Editing a nanobody against a nuclear transport factor 2 family protein

The surface this nanobody covers runs from the end of a helix, through a loop and onto neighbouring strands of a nuclear transport factor 2 family protein from Comamonadaceae. It mixes aromatic, aliphatic and proline side chains with a few charged ones. Every structure and binding effect described here comes from computation, not measurement.

Target sequence: MNFGTFISSSGRRAALAALALFALAGCASLQPATPEEAVSARAAQRWKALIAHDWPAAYEFLTPAFRATMNVERYAYRFVGVPRWLDATAVRSAKCEEDRCTVVVNIVVDYPTKANTKTLNTDVTETWLREDGQWYKYEAM

Starting nanobody: QVQLQESGGGLVQAGGSLRLSCAVSGITVSHNTMYWYRQAPGKQRELVAIIFNSDMILYADSAKGRFTISRDNTKNTVYLQMDNLKPEDTAVYYCNAFVRGTQYWGQGTQVTVSS

Predicted complex (target, then binder):
Amino acid sequence: MNFGTFISSSGRRAALAALALFALAGCASLQPATPEEAVSARAAQRWKALIAHDWPAAYEFLTPAFRATMNVERYAYRFVGVPRWLDATAVRSAKCEEDRCTVVVNIVVDYPTKANTKTLNTDVTETWLREDGQWYKYEAM
Amino acid sequence: QVQLQESGGGLVQAGGSLRLSCAVSGITVSHNTMYWYRQAPGKQRELVAIIFNSDMILYADSAKGRFTISRDNTKNTVYLQMDNLKPEDTAVYYCNAFVRGTQYWGQGTQVTVSS
């Protein structure tokens, strides 16, 4: 009589119980995202739109106050002639106090030189504001 | 007939400050990406700072924390504030505009930082 037969039945029940307990712990992960997690996800999504030149998508991340003063067509014109953004590899950090976050994003951009183009890897710092339960990127006029 | 004219260079002691100006005509600084470059003797011209028409600002590592690029749209002028200057900042500084694939350069302004 093989140990494998009994172990197999017990192992499956234990695995299901472990999965159920892990699922219950996974249900505890229904906790709301922290402000830092929420704003980091939004910042990353905005940068994907910027790299894709999807100006309407990027525009929707901006504060309502900015969008009230600048429509999407005028916003898109601000990018005419901008060198390409090649990558926004990671949100390096996000730090939030109440309704304001400071987010640091690492980007890669090309820029012209006298004879060719070169790349710059650098960090940009962004201010994000919470309005009506959502995080928006602050943009100066 | 895009024209850029740099000014504000000079001789300064290490630790000092200078503010460079780039007066621009033929384009608006608010609608174009503007750049500062520099070229030290015997070296290739290198980027210092970028100001995008979207207000995003980028610095080369050599400039971070010491230099500030800005613009005044009413004067159609771009600035480079240089603080805590070091002898290795000695160079000719150039303003540049990148307009529809064409680069426009100023004549440059000399910055000399003595020990």
């Amino acid at each position: 009589m093989n140990f494998g037969t009994f172990i197999s039945s017990s192992g499956r029940r234990a695995a299901l119980a472990a999965l159920a307990l892990f699922a219950l712990a996974g249900c505890a992960s229904l906790q709301p995202a922290t402000p830092e997690e929420a704003v980091s996800a939004r910042a990353a999504q905005r940068w994907k739109a910027l790299i894709a030149h999807d100006w309407p998508a990027a525009y929707e991340f901006l504060t309502p106050a900015f969008r009230a003063t600048m429509n999407v067509e005028r916003y898109a014109y601000r990018f005419v002639g901008v060198p390409r953004w090649l990558d926004a590899t990671a949100v390096r950090s996000a730090k939030c106090e109440e309704d304001r976050c400071t987010v640091v994003v690492n980007i890669v951009v090309d820029y012209p030189t006298k004879a060719n183009t070169k790349t710059l890897n650098t960090d940009v710092t962004e201010t994000w504001l919470r309005e009506d339960g959502q995080w928006y990127k602050y943009e100066a006029m | 007939q895009v024209q850029l004219q740099e000014s504000g260079g000079g001789l300064v002691q290490a630790g000092g400050s200078l503010r460079l100006s780039c007066a621009v005509s033929g384009i608006t600084v608010s609608h174009n990406t503007m750049y500062w470059y520099r070229q030290a003797p015997g070296k290739q011209r290198e980027l210092v700072a970028i100001i995008f028409n979207s207000d995003m600002i980028l610095y080369a590592d050599s400039a971070k924390g010491r230099f500030t690029i800005s613009r005044d749209n009413t004067k159609n002028t771009v600035y480079l504030q240089m603080d805590n200057l070091k002898p290795e900042d000695t160079a000719v500084y150039y303003c540049n505009a990148f307009v529809r694939g064409t680069q426009y350069w100023g004549q440059g302004t000399q910055v000399t930082v003595s020990s």

Numbering is sequential along each chain and follows no antibody scheme. Each variant is made from, and compared with, the best design so far, which I call the parent.

Variant 1. H31D replaces a CDR1 histidine that only grazes the target's V80. The predicted effect is neutral, and the starting design remains the parent. The aspartate finds no steady partner, so this position probably lies too far out to matter much.

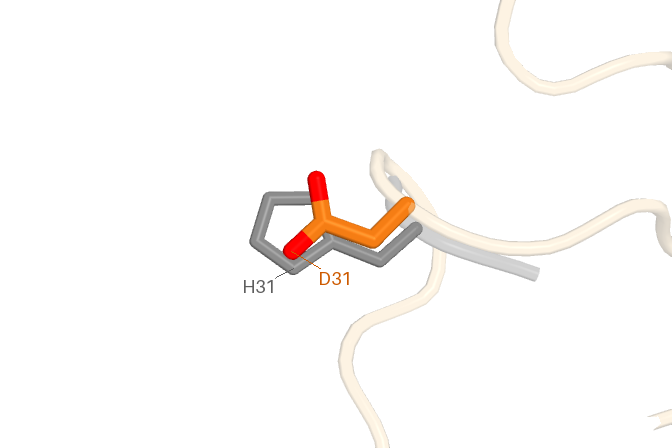
H31D, with no target residue near enough to draw; close-ups show old side chains in gray, new ones in orange and target residues in blue. Dashes in these pictures mark polar contacts in a single prediction; some don't hold up in repeat predictions, and the text doesn't count them.

Variant 2. S54Y puts a large aromatic in place of a CDR2 serine that rests against the target's F79. Predicted affinity increases, and the edit is carried forward. The tyrosine packs on both R78 and F79 at the end of the target's helix, and that broader cover is the likely gain. The binder's N53 gives up one hydrogen bond to R78, while its R71 no longer sits near that like charge.

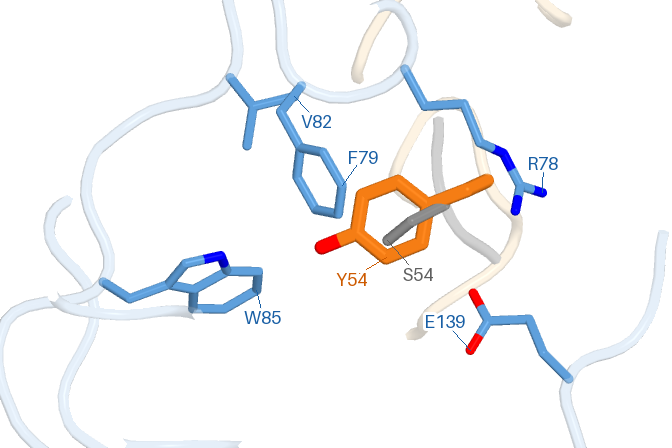
S54Y beside the target's R78, F79, V82 and W85.

Variant 3. F52M exchanges a CDR2 phenylalanine, packed on the target's V82 and W85, for methionine. This is expected to help, and it becomes the parent. Methionine keeps W85 and trades V82 for P83. The binder's T33 now packs on P83 and hydrogen-bonds to the backbone of G81, although Y54 loses F79. A flexible hydrophobic chain may let the target's loop settle better than a rigid ring does.

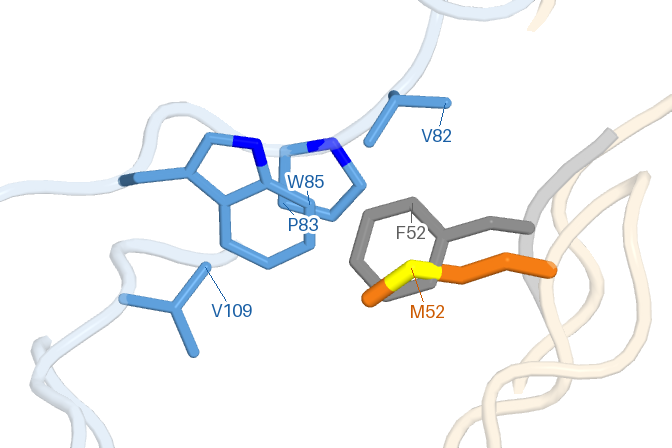
F52M among the target's V82, P83, W85 and V109.

Variant 4. Q103E adds a charge to a CDR3 glutamine that packs on the target's P112 and hydrogen-bonds to the backbone of T113. The predicted effect is negative, so the parent stays. Glutamate forms a salt bridge with the target's K114, but both old contacts go, as do hydrogen bonds from the binder's T33 to G81 and Q44 to K118. In this background, the ion pair apparently does not repay those losses.

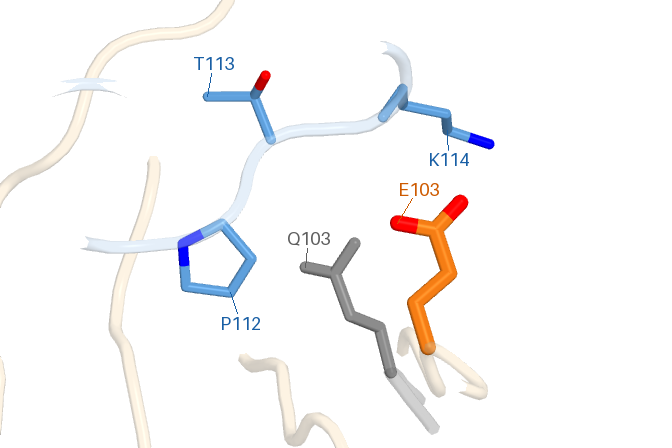
Q103E next to the target's P112, T113 and K114.

Variant 5. Y54D swaps the tyrosine lying on the target's R78 for aspartate. Predicted affinity decreases, and tyrosine is retained. A salt bridge to R78 replaces the packing, while the binder's T33 loses its bond to G81 and L58 comes off L120. Stripping water from a carboxylate is costly, and I suspect uncharged contact serves this spot better.

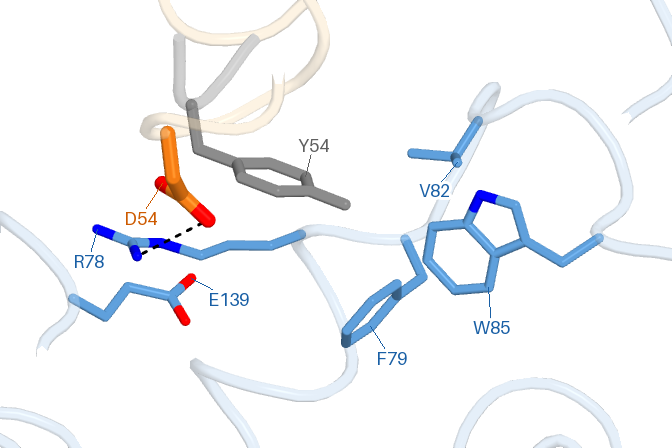
Y54D with the target's R78, F79, V82 and W85.

Variant 6. F98Y adds a hydroxyl to the CDR3 ring that packs on the target's P112. Predicted affinity is essentially unchanged, and the edit is not kept. Tyrosine makes the same contact, though the binder's Q44 loses its bond to K118. The ring seems to do the work against the proline.

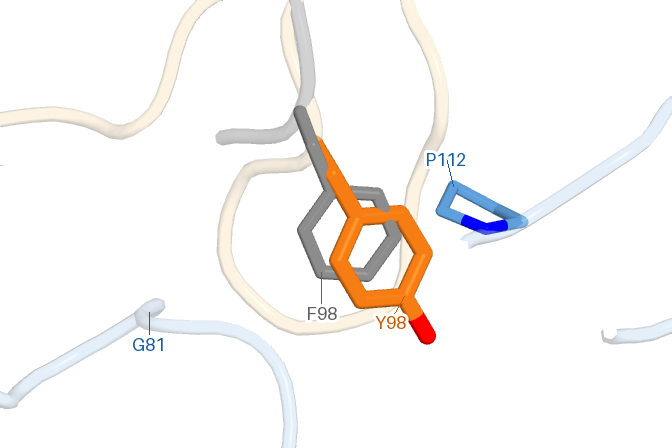
F98Y near the target's G81 and P112.

Variant 7. M52L, I57A and Q103E arrive together. M52 packs on the target's P83 and W85, I57 has no steady contact, and Q103 touches P112 and T113. The combined predicted effect is positive, and all three go into the new parent. L52 reaches V82, P83 and W85, A57 still touches nothing steadily, and E103 packs on K114 and hydrogen-bonds to its backbone. Elsewhere, the binder's Y35 moves from P112 to Y111, I50 joins it there as Y37 leaves, K64 pairs with D123, and T33 loses its bond to G81. No single edit can take the credit. Q103E alone was expected to hurt, so it either behaves differently here or is carried by the others.

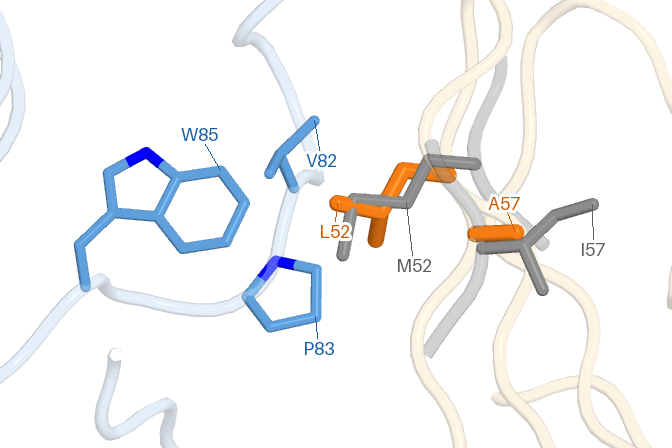
M52L and I57A, with the target's V82, P83 and W85.

Variant 8. Y35L substitutes leucine for the CDR1 tyrosine that packs on the target's Y111. It is expected to hurt badly and is dropped. Leucine hardly reaches Y111, and the binder's T33 slips off P83. The shorter side chain probably leaves a gap where two rings had met.

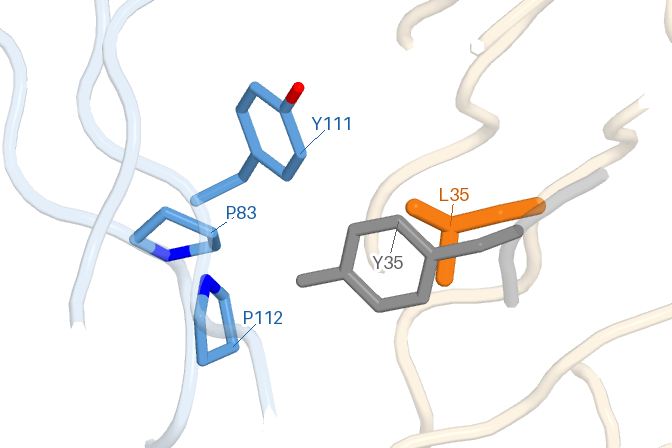
Y35L facing the target's P83, Y111 and P112.

Variant 9. Y35W puts tryptophan at the same contact with the target's Y111. Predicted affinity decreases sharply, so tyrosine stays. Tryptophan packs on both P83 and Y111, and the binder's N53 and Y54 gain packing at the helix. However, I50 loses Y111, F98 loses T113 and E103 loses its backbone bond to K114. The bulkier ring seems to displace its neighbours; taken with leucine, this suggests a space closely fitted to tyrosine.

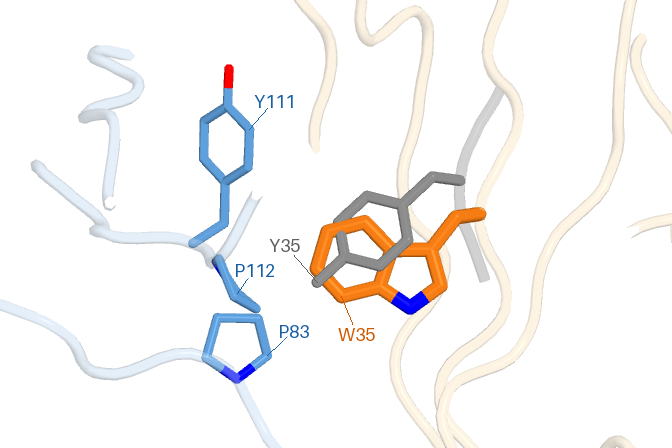
Y35W facing the target's P83, Y111 and P112.

Variant 10. N53Q lengthens a CDR2 amide that hydrogen-bonds to the backbone of the target's R78. The predicted effect is negligible, and asparagine remains. Glutamine bonds to the backbone of V80 instead, which looks like an even trade.

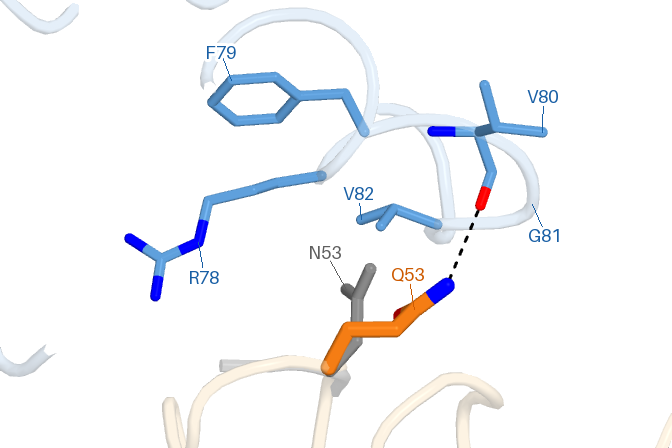
N53Q along the target's R78, F79, V80, G81 and V82.

Variant 11. L52K places lysine where leucine packs on the target's V82, P83 and W85. The predicted effect is strongly negative, and the parent stands. The variant cannot be placed on the target with confidence, so there are no new contacts to read. Burying a charge among those nonpolar side chains is the likely difficulty.

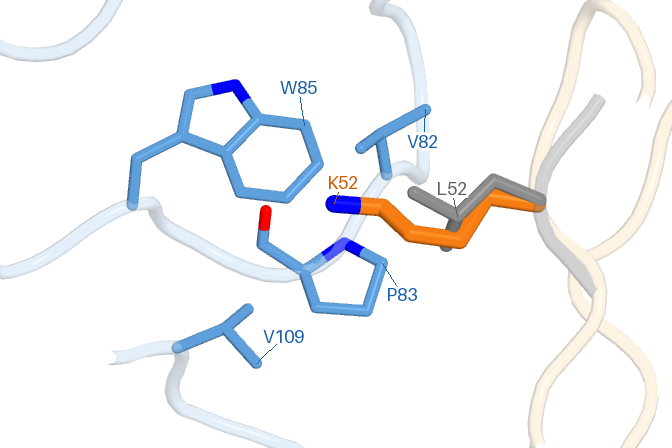
L52K laid onto the parent's pose, with the target's V82, P83, W85 and V109.

Variant 12. E103D shortens the glutamate that packs on the target's K114 and bonds to its backbone. Predicted affinity decreases steeply, and glutamate is kept. Aspartate carries the same charge yet only brushes K114, so reach appears to matter more than charge alone.

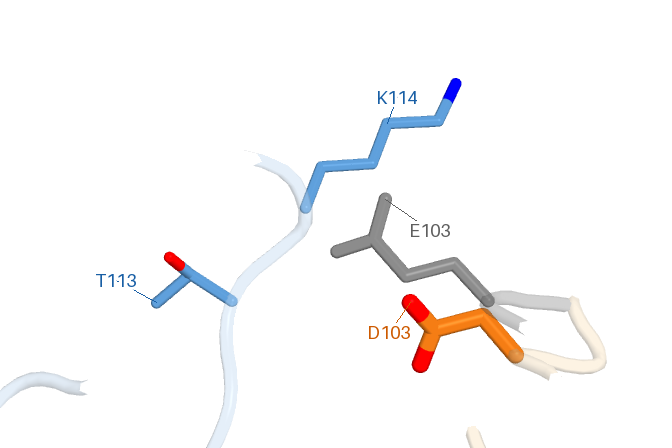
E103D beside the target's T113 and K114.

Variant 13. Y54P replaces the tyrosine on the target's R78 with proline. This is expected neither to help nor to hurt, and the parent is unchanged. Proline packs on R78 and F79. The binder's T33 shifts from P83 to W85 and L58 gains I107, while N53 loses its bond to R78 and M56 loses W85. The changes seem to balance, and an aromatic ring looks dispensable here.

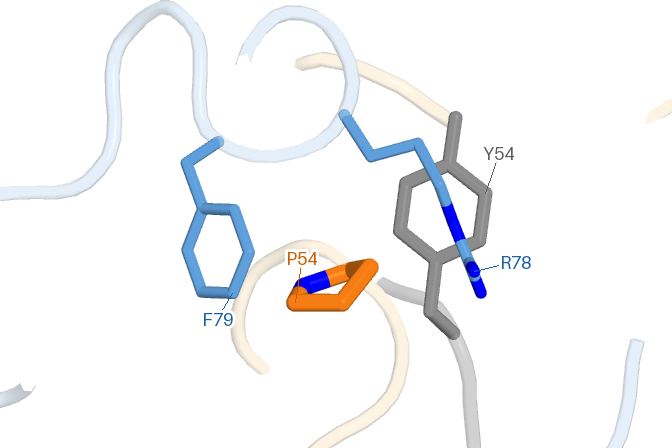
Y54P against the target's R78 and F79.

Variant 14. Y54T puts threonine at that same contact with the target's R78. Predicted affinity holds about level, so tyrosine stays. Threonine packs on R78 and F79 and adds a backbone hydrogen bond to R78. What tyrosine, proline and threonine share, and serine and aspartate lacked, is packing on the arginine, which may be what counts.

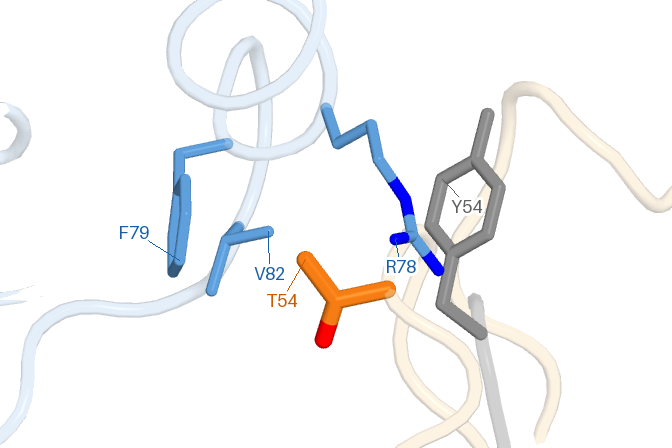
Y54T with the target's R78, F79 and V82.

Variant 15. I50W enlarges a CDR2 isoleucine that packs on the target's Y111. The edit is expected to hurt severely and is discarded. No reliable binding arrangement emerges, so I can only infer that tryptophan is too bulky for a site shared with the binder's Y35.

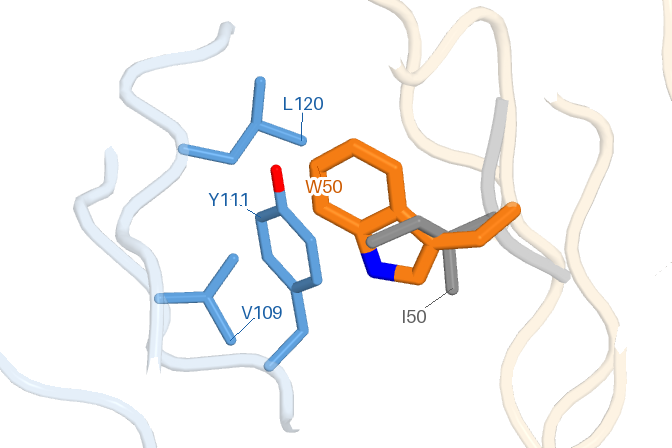
I50W laid onto the parent's pose, with the target's V109, Y111 and L120.

Variant 16. L52N exchanges the leucine on the target's V82, P83 and W85 for an amide of similar size. The predicted effect is large and negative, and leucine remains. Asparagine makes only glancing contact with V82 and W85. As with lysine, a polar group seems ill suited to this greasy patch.

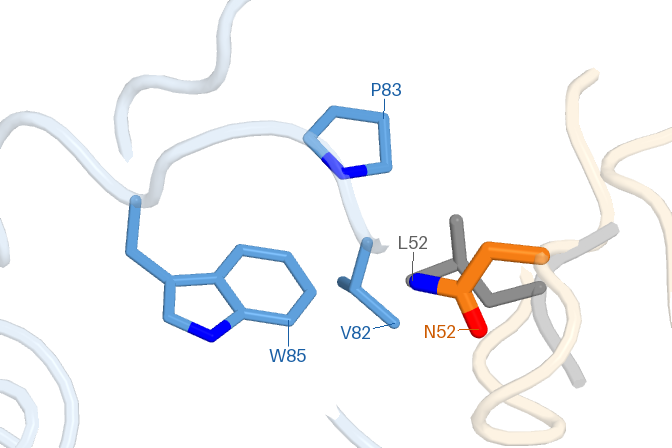
L52N among the target's V82, P83 and W85.

Variant 17. T33Y replaces a CDR1 threonine that packs on the target's P83. Predicted affinity barely moves, and the edit is left behind. Tyrosine packs along G81, V82 and P83 and hydrogen-bonds to the backbone of the first two. The contacts do not explain why this richer interface brings no gain.

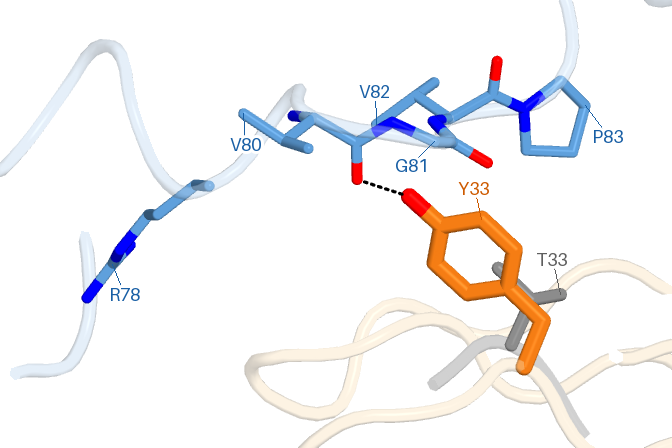
T33Y along the target's R78, V80, G81, V82 and P83.

Variant 18. D55G removes a CDR2 aspartate that paired with the target's R78 in the starting design but has no steady contact in the parent. Predicted affinity increases, and the edit is kept. Glycine makes no steady contact either, but the binder's Y54 regains F79. The benefit may be indirect, with a more flexible backbone letting its neighbour settle onto the helix.

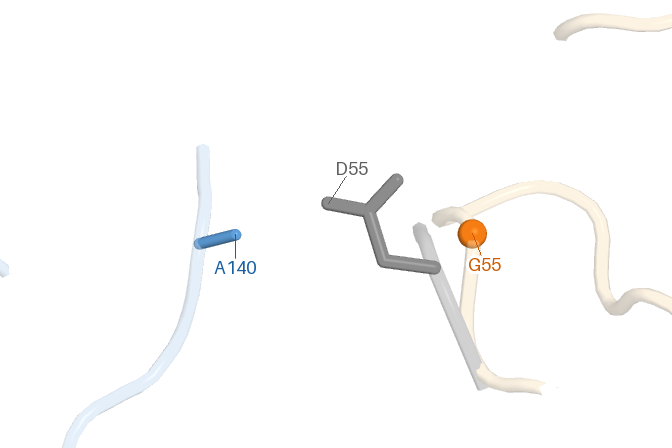
D55G with the target's A140.

Variant 18 is the best design overall. It carries F52L, S54Y, D55G, I57A and Q103E, its interface is predicted with confidence, and its predicted affinity is far above that of the start.

Final nanobody: QVQLQESGGGLVQAGGSLRLSCAVSGITVSHNTMYWYRQAPGKQRELVAIILNYGMALYADSAKGRFTISRDNTKNTVYLQMDNLKPEDTAVYYCNAFVRGTEYWGQGTQVTVSS

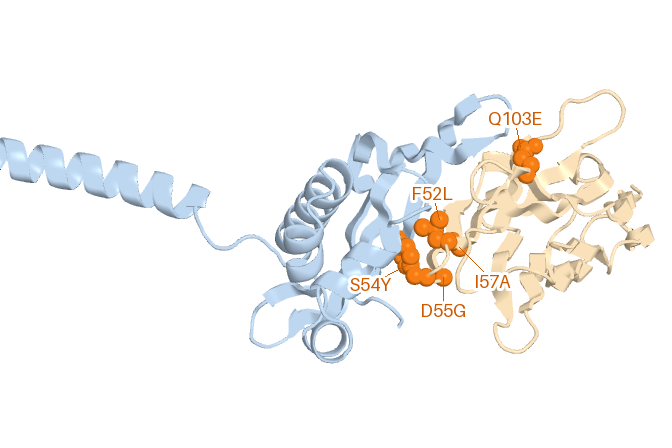
The final complex, with the target in pale blue, the binder in pale orange and the side chains that differ from the start as orange spheres.

For this target, the predictions favor closely fitted, mostly nonpolar packing. Binder position 52 wants a hydrophobic chain such as leucine or methionine on the target's V82, P83 and W85. The target's Y111 is best met by tyrosine at 35 and isoleucine at 50. The binder's L47, M56, L58 and Y59 were never varied, but they extend the modelled interface over the target's W47, L120, T122 and V124.

At the helix end, the predictions favor an uncharged residue at binder position 54 that packs on R78, whether tyrosine, threonine or proline, with glycine following it. Either amide serves at 53. In CDR3, phenylalanine or tyrosine at 98 covers the target's P112, and position 103 needs length to reach K114, though glutamate is supported only alongside the edits at 52 and 57.

The things to avoid, on these predictions, are polar or charged groups at binder position 52, tryptophan at 35 or 50, leucine at 35, and aspartate at 54 or 103. Nor is a new salt bridge a dependable gain when it displaces existing packing and hydrogen bonds.